User: The target is an RNA-binding protein from Spirochaetia: MILVIDAFNAIYKFDDLEEHMHRGQLESAMVGFTKKMAALRNSWKKPLEIHIFFDGKKKQGDDTDRENVAGLKCYYSHDQSADHQIKQFLIACQSPGEVRTVSSDKQVQYFAKKSRSHVQSSEDFAKWVKEVLSNSGPDPEQGKEDPKMTQRDMAYWMDMFKRGKK

The starting nanobody, numbered sequentially, is: QVQLVESGGGLVQAGGSLRLSCAASGFTSSILMTAWYRQAPGKQRELVAAIVFGVATFYADFVKGRFTISRGNAKNTVYLQMNSLSVEDTAVYYCATTVEDRGGDFYEYWGQGTQVTVSS

Predicted complex (target, then binder):
């Protein structure tokens, strides 16, 4: 299954992440969401490919367009919108039947349906994520290979954690 | 207050194995990353392995598949399984943990280190 996620649309449906957004703690909300998605990927019983589309930049002064983070594919729209990048992804997708597009934005949902993608609201997605993570056994990782990070991935987290120390 | 205690170091013959443990206590916050570093005499401290969000693993190139980082079930403990040890692996091994507090700030904590000595 391939998840295509309108990140900030989904973030507001998790109480802890919404609280970060209200406090102006954008990086903490993004880190927290990425952690939930890494846990979801690890807990799901089948192969799960996750694409996370953030509106704006990764952080101020960063020109990164996309990266692999903890086995997740993250995209940053900069001057474009996350909606635009999701549409471009769906247009280029060769297996739309494997895709579930996550957003409560009706224009994104409509476009995803037109592209033959499955659609899930951000509210229903948040409920599903909470349920999957709550129902995980003590060893959901048994028989799974842990996602491996590159040198570049590791440098990203080290820098993110240093900049968040304030 | 967070405390990290390394254990499992010691003297081992070349080709042998050791398992290092990093036991964390006093957390009121979320663990984001645990990493193992090493420092040999006269050398700079270097990253050996890391586990991020309890699931994503990283290994330095010199590890070459010999070491495995993992977390313990139901405990705030991280392990480094070291196999096929050579004299070049002789160092003090440190664990370091990055946590996020309820205010969204990140903090890094270090253990005191455990000596690993590989004899030929």
């Amino acid at each position: 299954m391939i998840l295509v996620i309108d990140a900030f649309n989904a973030i507001y449906k998790f109480d802890d992440l919404e609280e970060h957004m209200h406090r102006g703690q954008l990086e903490s909300a993004m880190v927290g969401f990425t952690k939930k998605m890494a846990a979801l990927r690890n807990s799901w019983k089948k192969p799960l490919e996750i694409h996370i589309f953030f509106d704006g930049k990764k952080k101020q002064g960063d020109d990164t367009d996309r990266e692999n983070v903890a086995g997740l594919k993250c995209y940053y729209s900069h001057d474009q919108s996350a909606d635009h990048q999701i549409k471009q992804f769906l247009i280029a997708c060769q297996s739309p039947g494997e895709v579930r597009t996550v957003s409560s934005d009706k224009q994104v949902q409509y476009f995803a349906k037109k592209s033959r993608s499955h659609v899930q609201s951000s509210e229903d997605f948040a409920k599903w994520v909470k349920e999957v993570l709550s129902n995980s056994g003590p060893d959901p990782e048994q028989g799974k290979e842990d996602p491996k990070m590159t040198q570049r991935d590791m440098a990203y987290w080290m820098d993110m954690f240093k900049r968040g120390k304030k | 207050q967070v405390q990290l205690v390394e254990s499992g170091g010691g003297l081992v013959q070349a080709g042998g194995s050791l398992r290092l443990s990093c036991a964390a206590s006093g957390f009121t916050s979320s663990i984001l990353m645990t990493a193992w570093y090493r420092q040999a005499p006269g050398k700079q401290r270097e990253l050996v392995a890391a586990i991020v969000f309890g699931v994503a693993t990283f290994y330095a190139d010199f590890v070459k598949g010999r070491f495995t980082i993992s977390r313990g079930n139901a405990k705030n403990t991280v392990y480094l399984q070291m196999n096929s040890l050579s004299v070049e692996d002789t160092a003090v091994y440190y664990c370091a943990t990055t946590v996020e507090d309820r205010g969204g700030d990140f903090y890094e904590y270090w253990g005191q280190g455990t000596q690993v000595t590989v004899s030929s």

Reply: All structures and binding outcomes here are computed, not measured.

User: What do A56->G, T57->R and F58->I in the binder's CDR2 do, together with G104->A in CDR3?

Reply: Predicted binding is weaker, so the start remains the reference, the best design so far and the basis for the next candidate. Neither design docks reliably, so contacts cannot explain the difference.

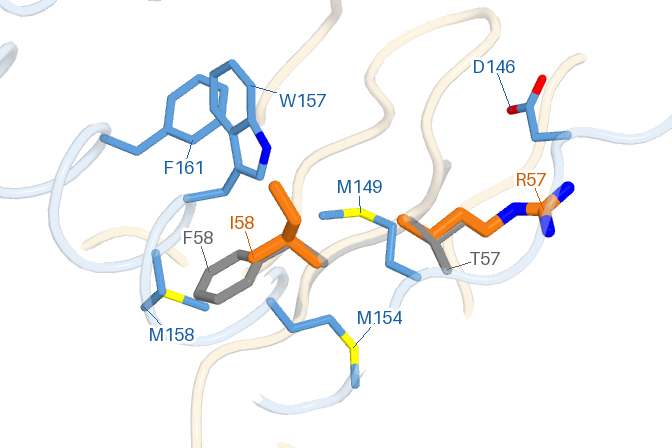
F58->I and T57->R near target M149, M154 and W157, with the old binder overlaid on the new pose (old side chains gray, new orange, target residues blue). Here and below, any dashes link polar atoms that lie close in one sampled model; the description keeps to bonds found in a majority of the models.

User: What about L32->W in CDR1, V55->K in CDR2, and G103->H and D105->Y in CDR3?

Reply: This candidate is a poorer predicted binder than the reference. All four substitutions add bulk, but where the side chains sit against the target is uncertain.

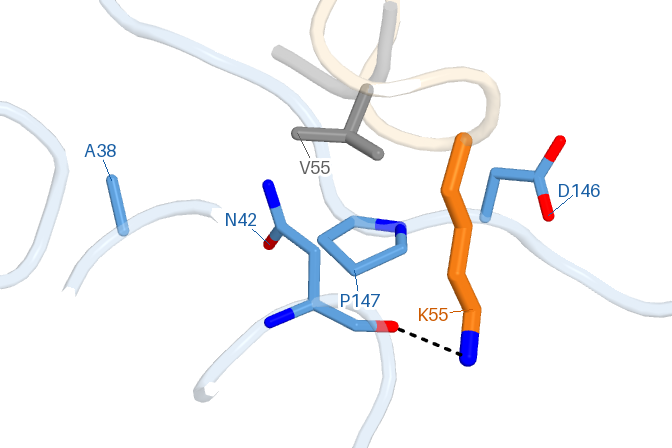
V55->K with target A38, N42, D146 and P147.

User: And S30->Q, T57->S, F106->V and Y107->F, across the three loops?

Reply: Predicted affinity falls. CDR3 loses an aromatic ring and a hydroxyl, though there is no dependable structure to connect either to the result.

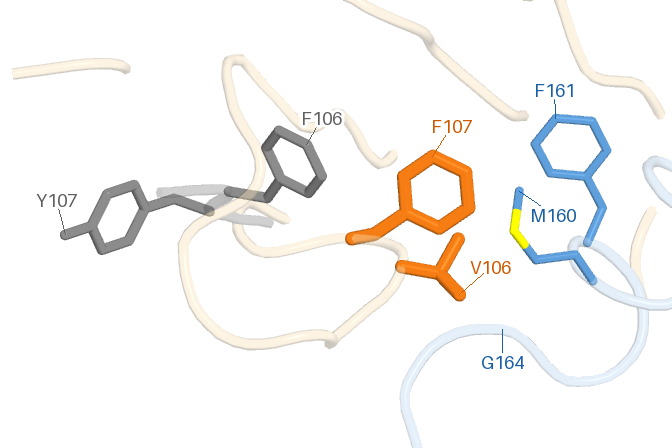
F106->V and Y107->F near target M160, F161 and G164, with the old binder overlaid.

User: How do A50->H and F58->S in CDR2 fare?

Reply: They are expected to reduce affinity. Both exchange nonpolar side chains for polar ones, and the binder's placement stays unresolved.

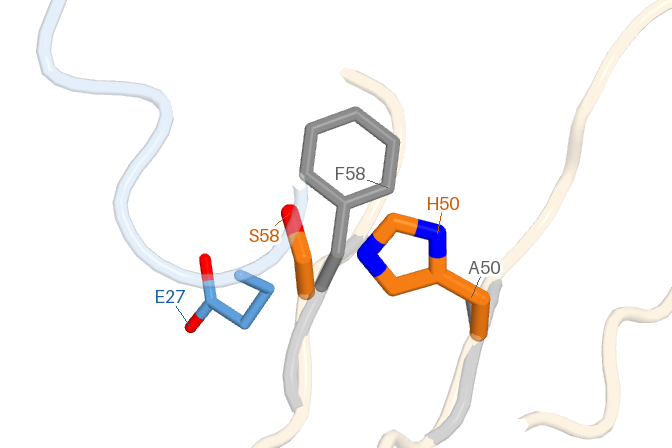
F58->S and A50->H with target E27, with the old binder overlaid.

User: What happens with F53->T, V55->M and F58->D in CDR2, plus T98->S in CDR3?

Reply: Predicted binding is weaker. Removing two aromatic rings may cost useful hydrophobic surface, but no trustworthy contacts confirm that.

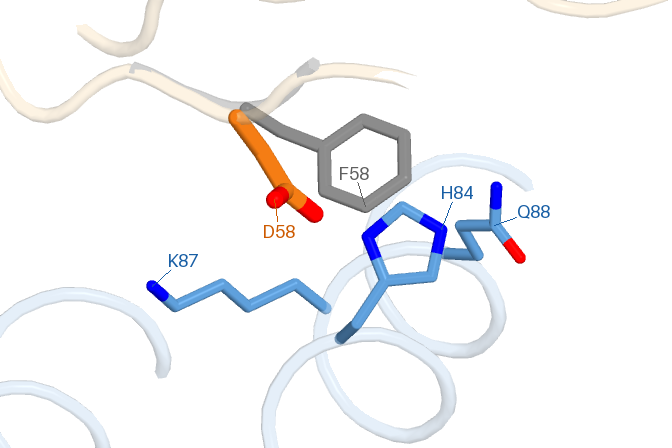
F58->D near target H84, K87 and Q88, with the old binder overlaid.

User: Suppose V55->F accompanies E100->D, R102->S and G104->N in CDR3?

Reply: The result is a poorer predicted binder. CDR2 gains a ring while CDR3 loses a positive charge and a flexible glycine, and no clear binding mode emerges.

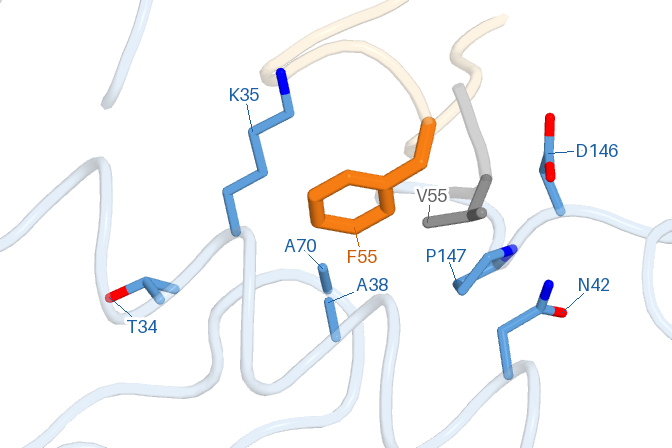
V55->F with target K35, A38, A70 and P147.

User: What does A56->F do alone?

Reply: Predicted affinity falls. A large ring may be hard to accommodate at this CDR2 position, although the docking is too uncertain to show it.

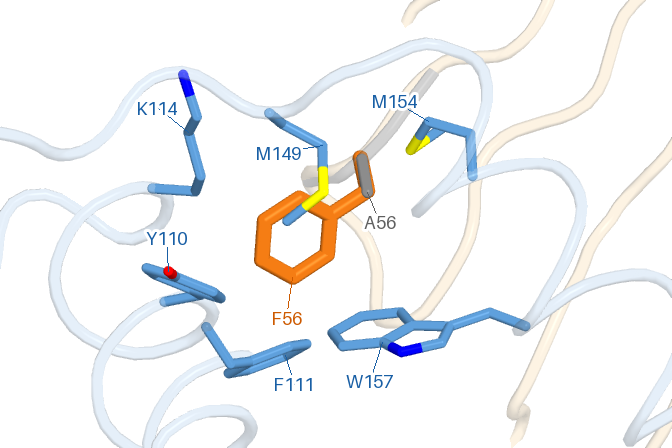
A56->F near target Y110, F111 and W157, with the old binder overlaid.

User: How about V52->T and F53->N in CDR2, with R102->Q and D105->K in CDR3?

Reply: These are expected to reduce affinity, leaving the start as the reference. CDR2 becomes more polar and CDR3's charges shift, with no reliable complex to interpret.

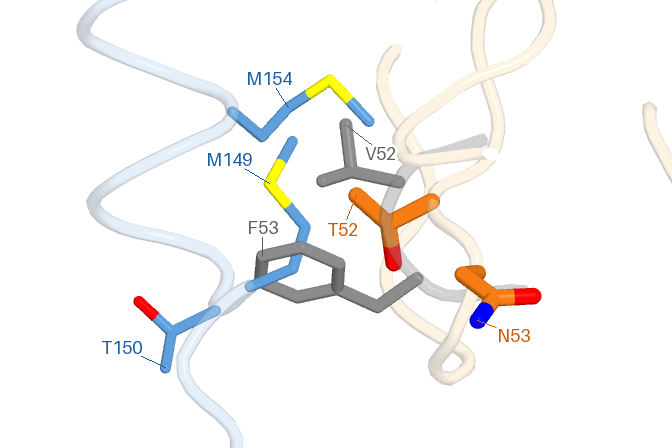
F53->N and V52->T near target M149, T150 and M154, with the old binder overlaid.

User: What does A56->G do alone?

Reply: Predicted affinity rises, and this candidate becomes the reference. The binder now adopts a credible pose, with G56 just grazing target D146, P147 and M149. Its neighbor T57 makes backbone-to-backbone hydrogen bonds with target P147 and M149.

Having no side chain, glycine may let the backbones approach in a way that alanine and phenylalanine hinder. The first candidate also contains G56, so its other substitutions apparently outweigh the benefit.

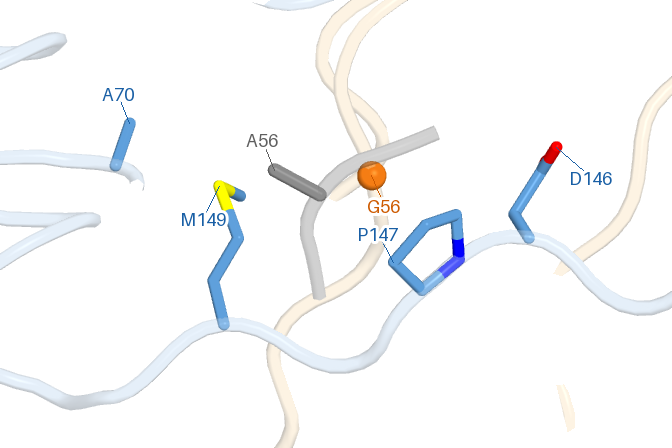
A56->G with target A70, D146, P147 and M149.

User: What follows from adding S30->D in CDR1 and T57->K in CDR2?

Reply: Predicted binding is stronger, and both join the reference. Where S30 has no stable partner, D30 forms a salt bridge with target K35. K57 keeps the backbone hydrogen bond to target M149 but loses the one to P147.

Nearby, binder L32 shifts from target K35 to V31, and binder V52 from target W157 to V69. Binder F53 gains contact with target V31 while losing a backbone hydrogen bond to K35. The new charge pair plausibly helps, but neither substitution is tested alone.

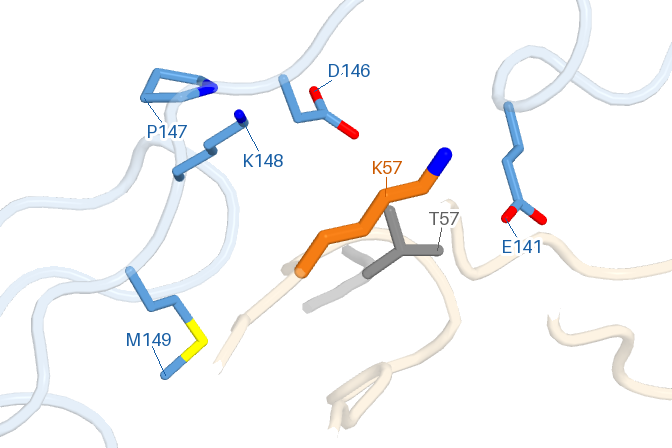
T57->K with target E141, D146, P147, K148 and M149.

User: And D30->W, F53->N, G104->Q and E108->Q?

Reply: Predicted affinity falls sharply, and the reference stands. The candidate no longer docks convincingly. In the reference, binder F53 nestles among target V31, T34, K35, A38, V69, W157 and F161, a largely hydrophobic patch ill suited to asparagine. Binder D30 and E108 form salt bridges with target K35 and K165, respectively, which neutral replacements cannot make. Binder G104 has a backbone hydrogen bond to target S28. Disrupting any of these could contribute.

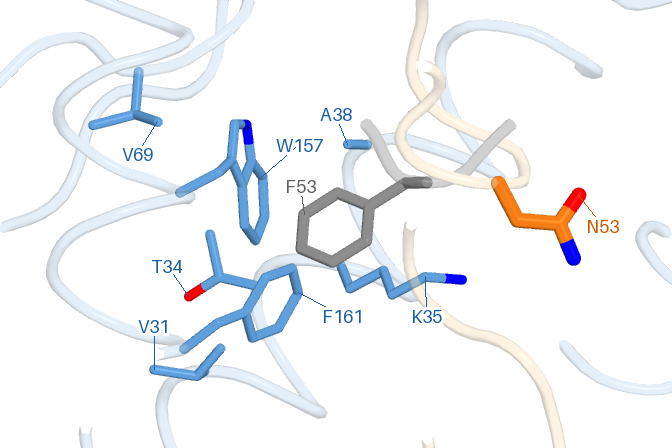
F53->N with target V31, K35, V69, W157 and F161.

User: What about F58->Y and Y59->L in CDR2, with D105->H and Y107->E in CDR3?

Reply: This is a better predicted binder, and all four substitutions enter the reference. Y58 lies against target M149, T150, Q151 and M154, just as F58 does. Binder position 59 has no lasting contact before or after, and E107 loses Y107's faint contact with target K166.

H105 gives up D105's hydrogen bond to target Q25 and salt bridge to K166, but rests against both K165 and K166. Binder V52 and F53 also lose contact with target F161, and binder F106 with target K165. These contacts do not readily explain the gain.

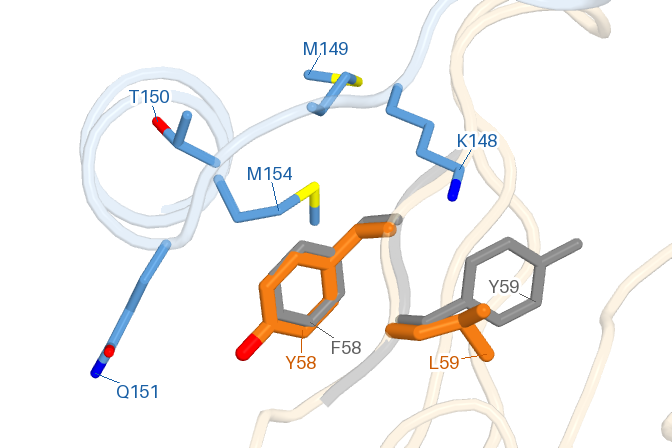
F58->Y and Y59->L with target M149, T150, Q151 and M154.

User: How does I31->D in CDR1 fare with V55->N, G56->E and K57->W in CDR2?

Reply: Predicted binding is much weaker, so none is kept. D31 loses I31's slight contact with target K35. N55 only brushes target P147, whereas V55 sits against target A70. W57 retains the reference's backbone hydrogen bonds to target P147 and M149 and leans on P147 and K148, but forfeits the salt bridge that K57 now makes with target D146.

E56 gains a salt bridge to target K113 and presses against P147 and M149, yet its bulk may displace the loop. Consistent with a shift, binder L32 and F53 leave target V31 and binder V52 leaves target V69, although packing is regained at target F161 and K165.

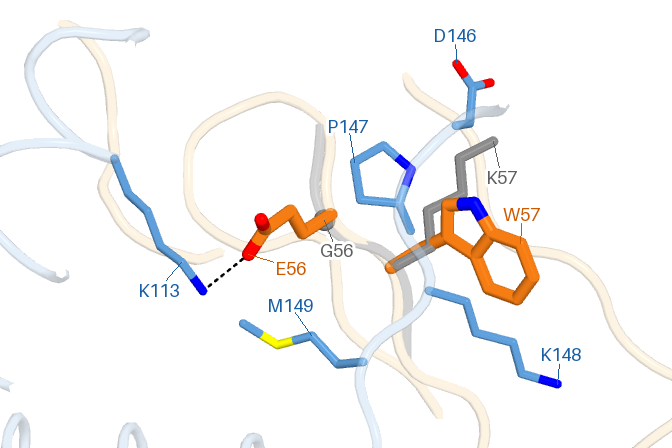
K57->W and G56->E near target K113, D146, P147 and M149, with the old binder overlaid.

User: What do D30->W and V55->K do together?

Reply: They are expected to reduce affinity greatly, and the reference is unchanged. The candidate has no reliable placement. In the reference, D30 now only grazes target K35, while V55 contacts target A70. A bulky ring near that lysine, or a charge beside the nonpolar alanine, could be responsible. Each substitution also appears in another poorer predicted binder, but never alone.

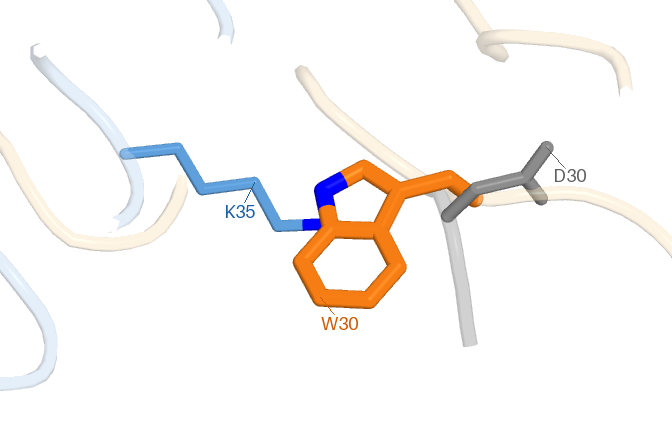
D30->W near target K35, with the candidate overlaid on the earlier design's pose.

User: And M33->L in CDR1, F53->I in CDR2, and G103->L and G104->L in CDR3?

Reply: This candidate is a far poorer predicted binder than the reference. I53 makes a backbone hydrogen bond to target K35 but lacks F53's packing against target V31, T34, K35, V69 and W157. L33 keeps target F161 while trading M158 for M154. L103 preserves the backbone hydrogen bond to target Q25, whereas L104 loses the one to target S28 and meets E19, H20 and R23 instead.

Binder L32 leaves target V31, binder V52 moves from target V69 to W157 and F161, and binder V55 from target A70 to K35. Hydrophobicity alone seems insufficient: the flat ring, the flexible glycines or both may matter for fit.

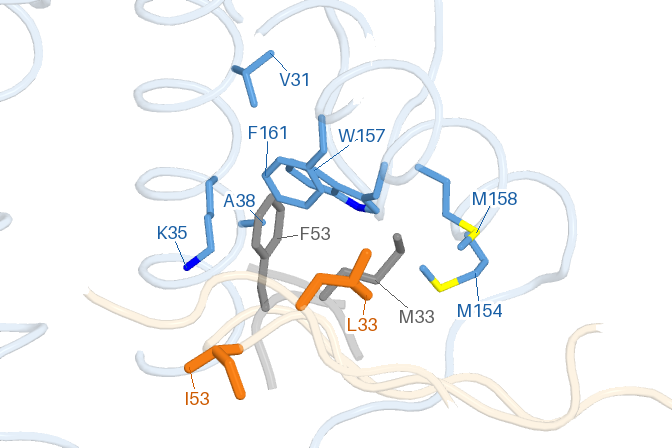
F53->I and M33->L with target V31, K35, M154, W157, M158 and F161.

User: Which design comes out best overall?

Reply: It carries S30->D, A56->G, T57->K, F58->Y, Y59->L, D105->H and Y107->E: QVQLVESGGGLVQAGGSLRLSCAASGFTSDILMTAWYRQAPGKQRELVAAIVFGVGKYLADFVKGRFTISRGNAKNTVYLQMNSLSVEDTAVYYCATTVEDRGGHFEEYWGQGTQVTVSS

Its predicted binding is far stronger than the start's, with moderate confidence in the modelled interface.

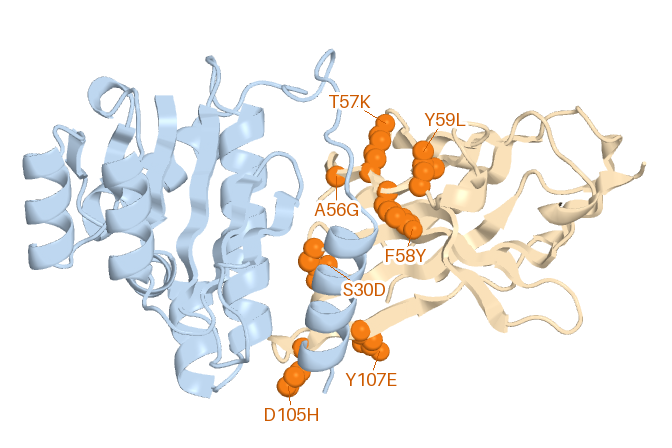
The final complex, with the target pale blue, the binder pale orange and side chains that differ from the start as orange spheres.

User: What does this target want from a binder?

Reply: The predictions favor a hydrophobic center, with binder L32, M33, V52 and an aromatic F53 covering the target surface around V31, V69, M154, W157 and F161. Beside it, they favor nonpolar V55, an aromatic residue at binder position 58, and G56, the only substitution shown to improve predicted binding by itself. Binder K57 pairs its backbone with target P147 and M149, and its charge with D146.

In CDR3, the favored design keeps G103 and G104 for backbone hydrogen bonds to target Q25 and S28, F106 against target V31 and F161, and H105 against target K165 and K166. Binder E108 and framework R71 add salt bridges to target K165 and E141, respectively.

The predictions disfavor bulk at binder position 56. Less certainly, since these changes come in groups, they also disfavor losing the rings at 53 or 58, polar residues at 55, tryptophan at 30 and larger residues at 104.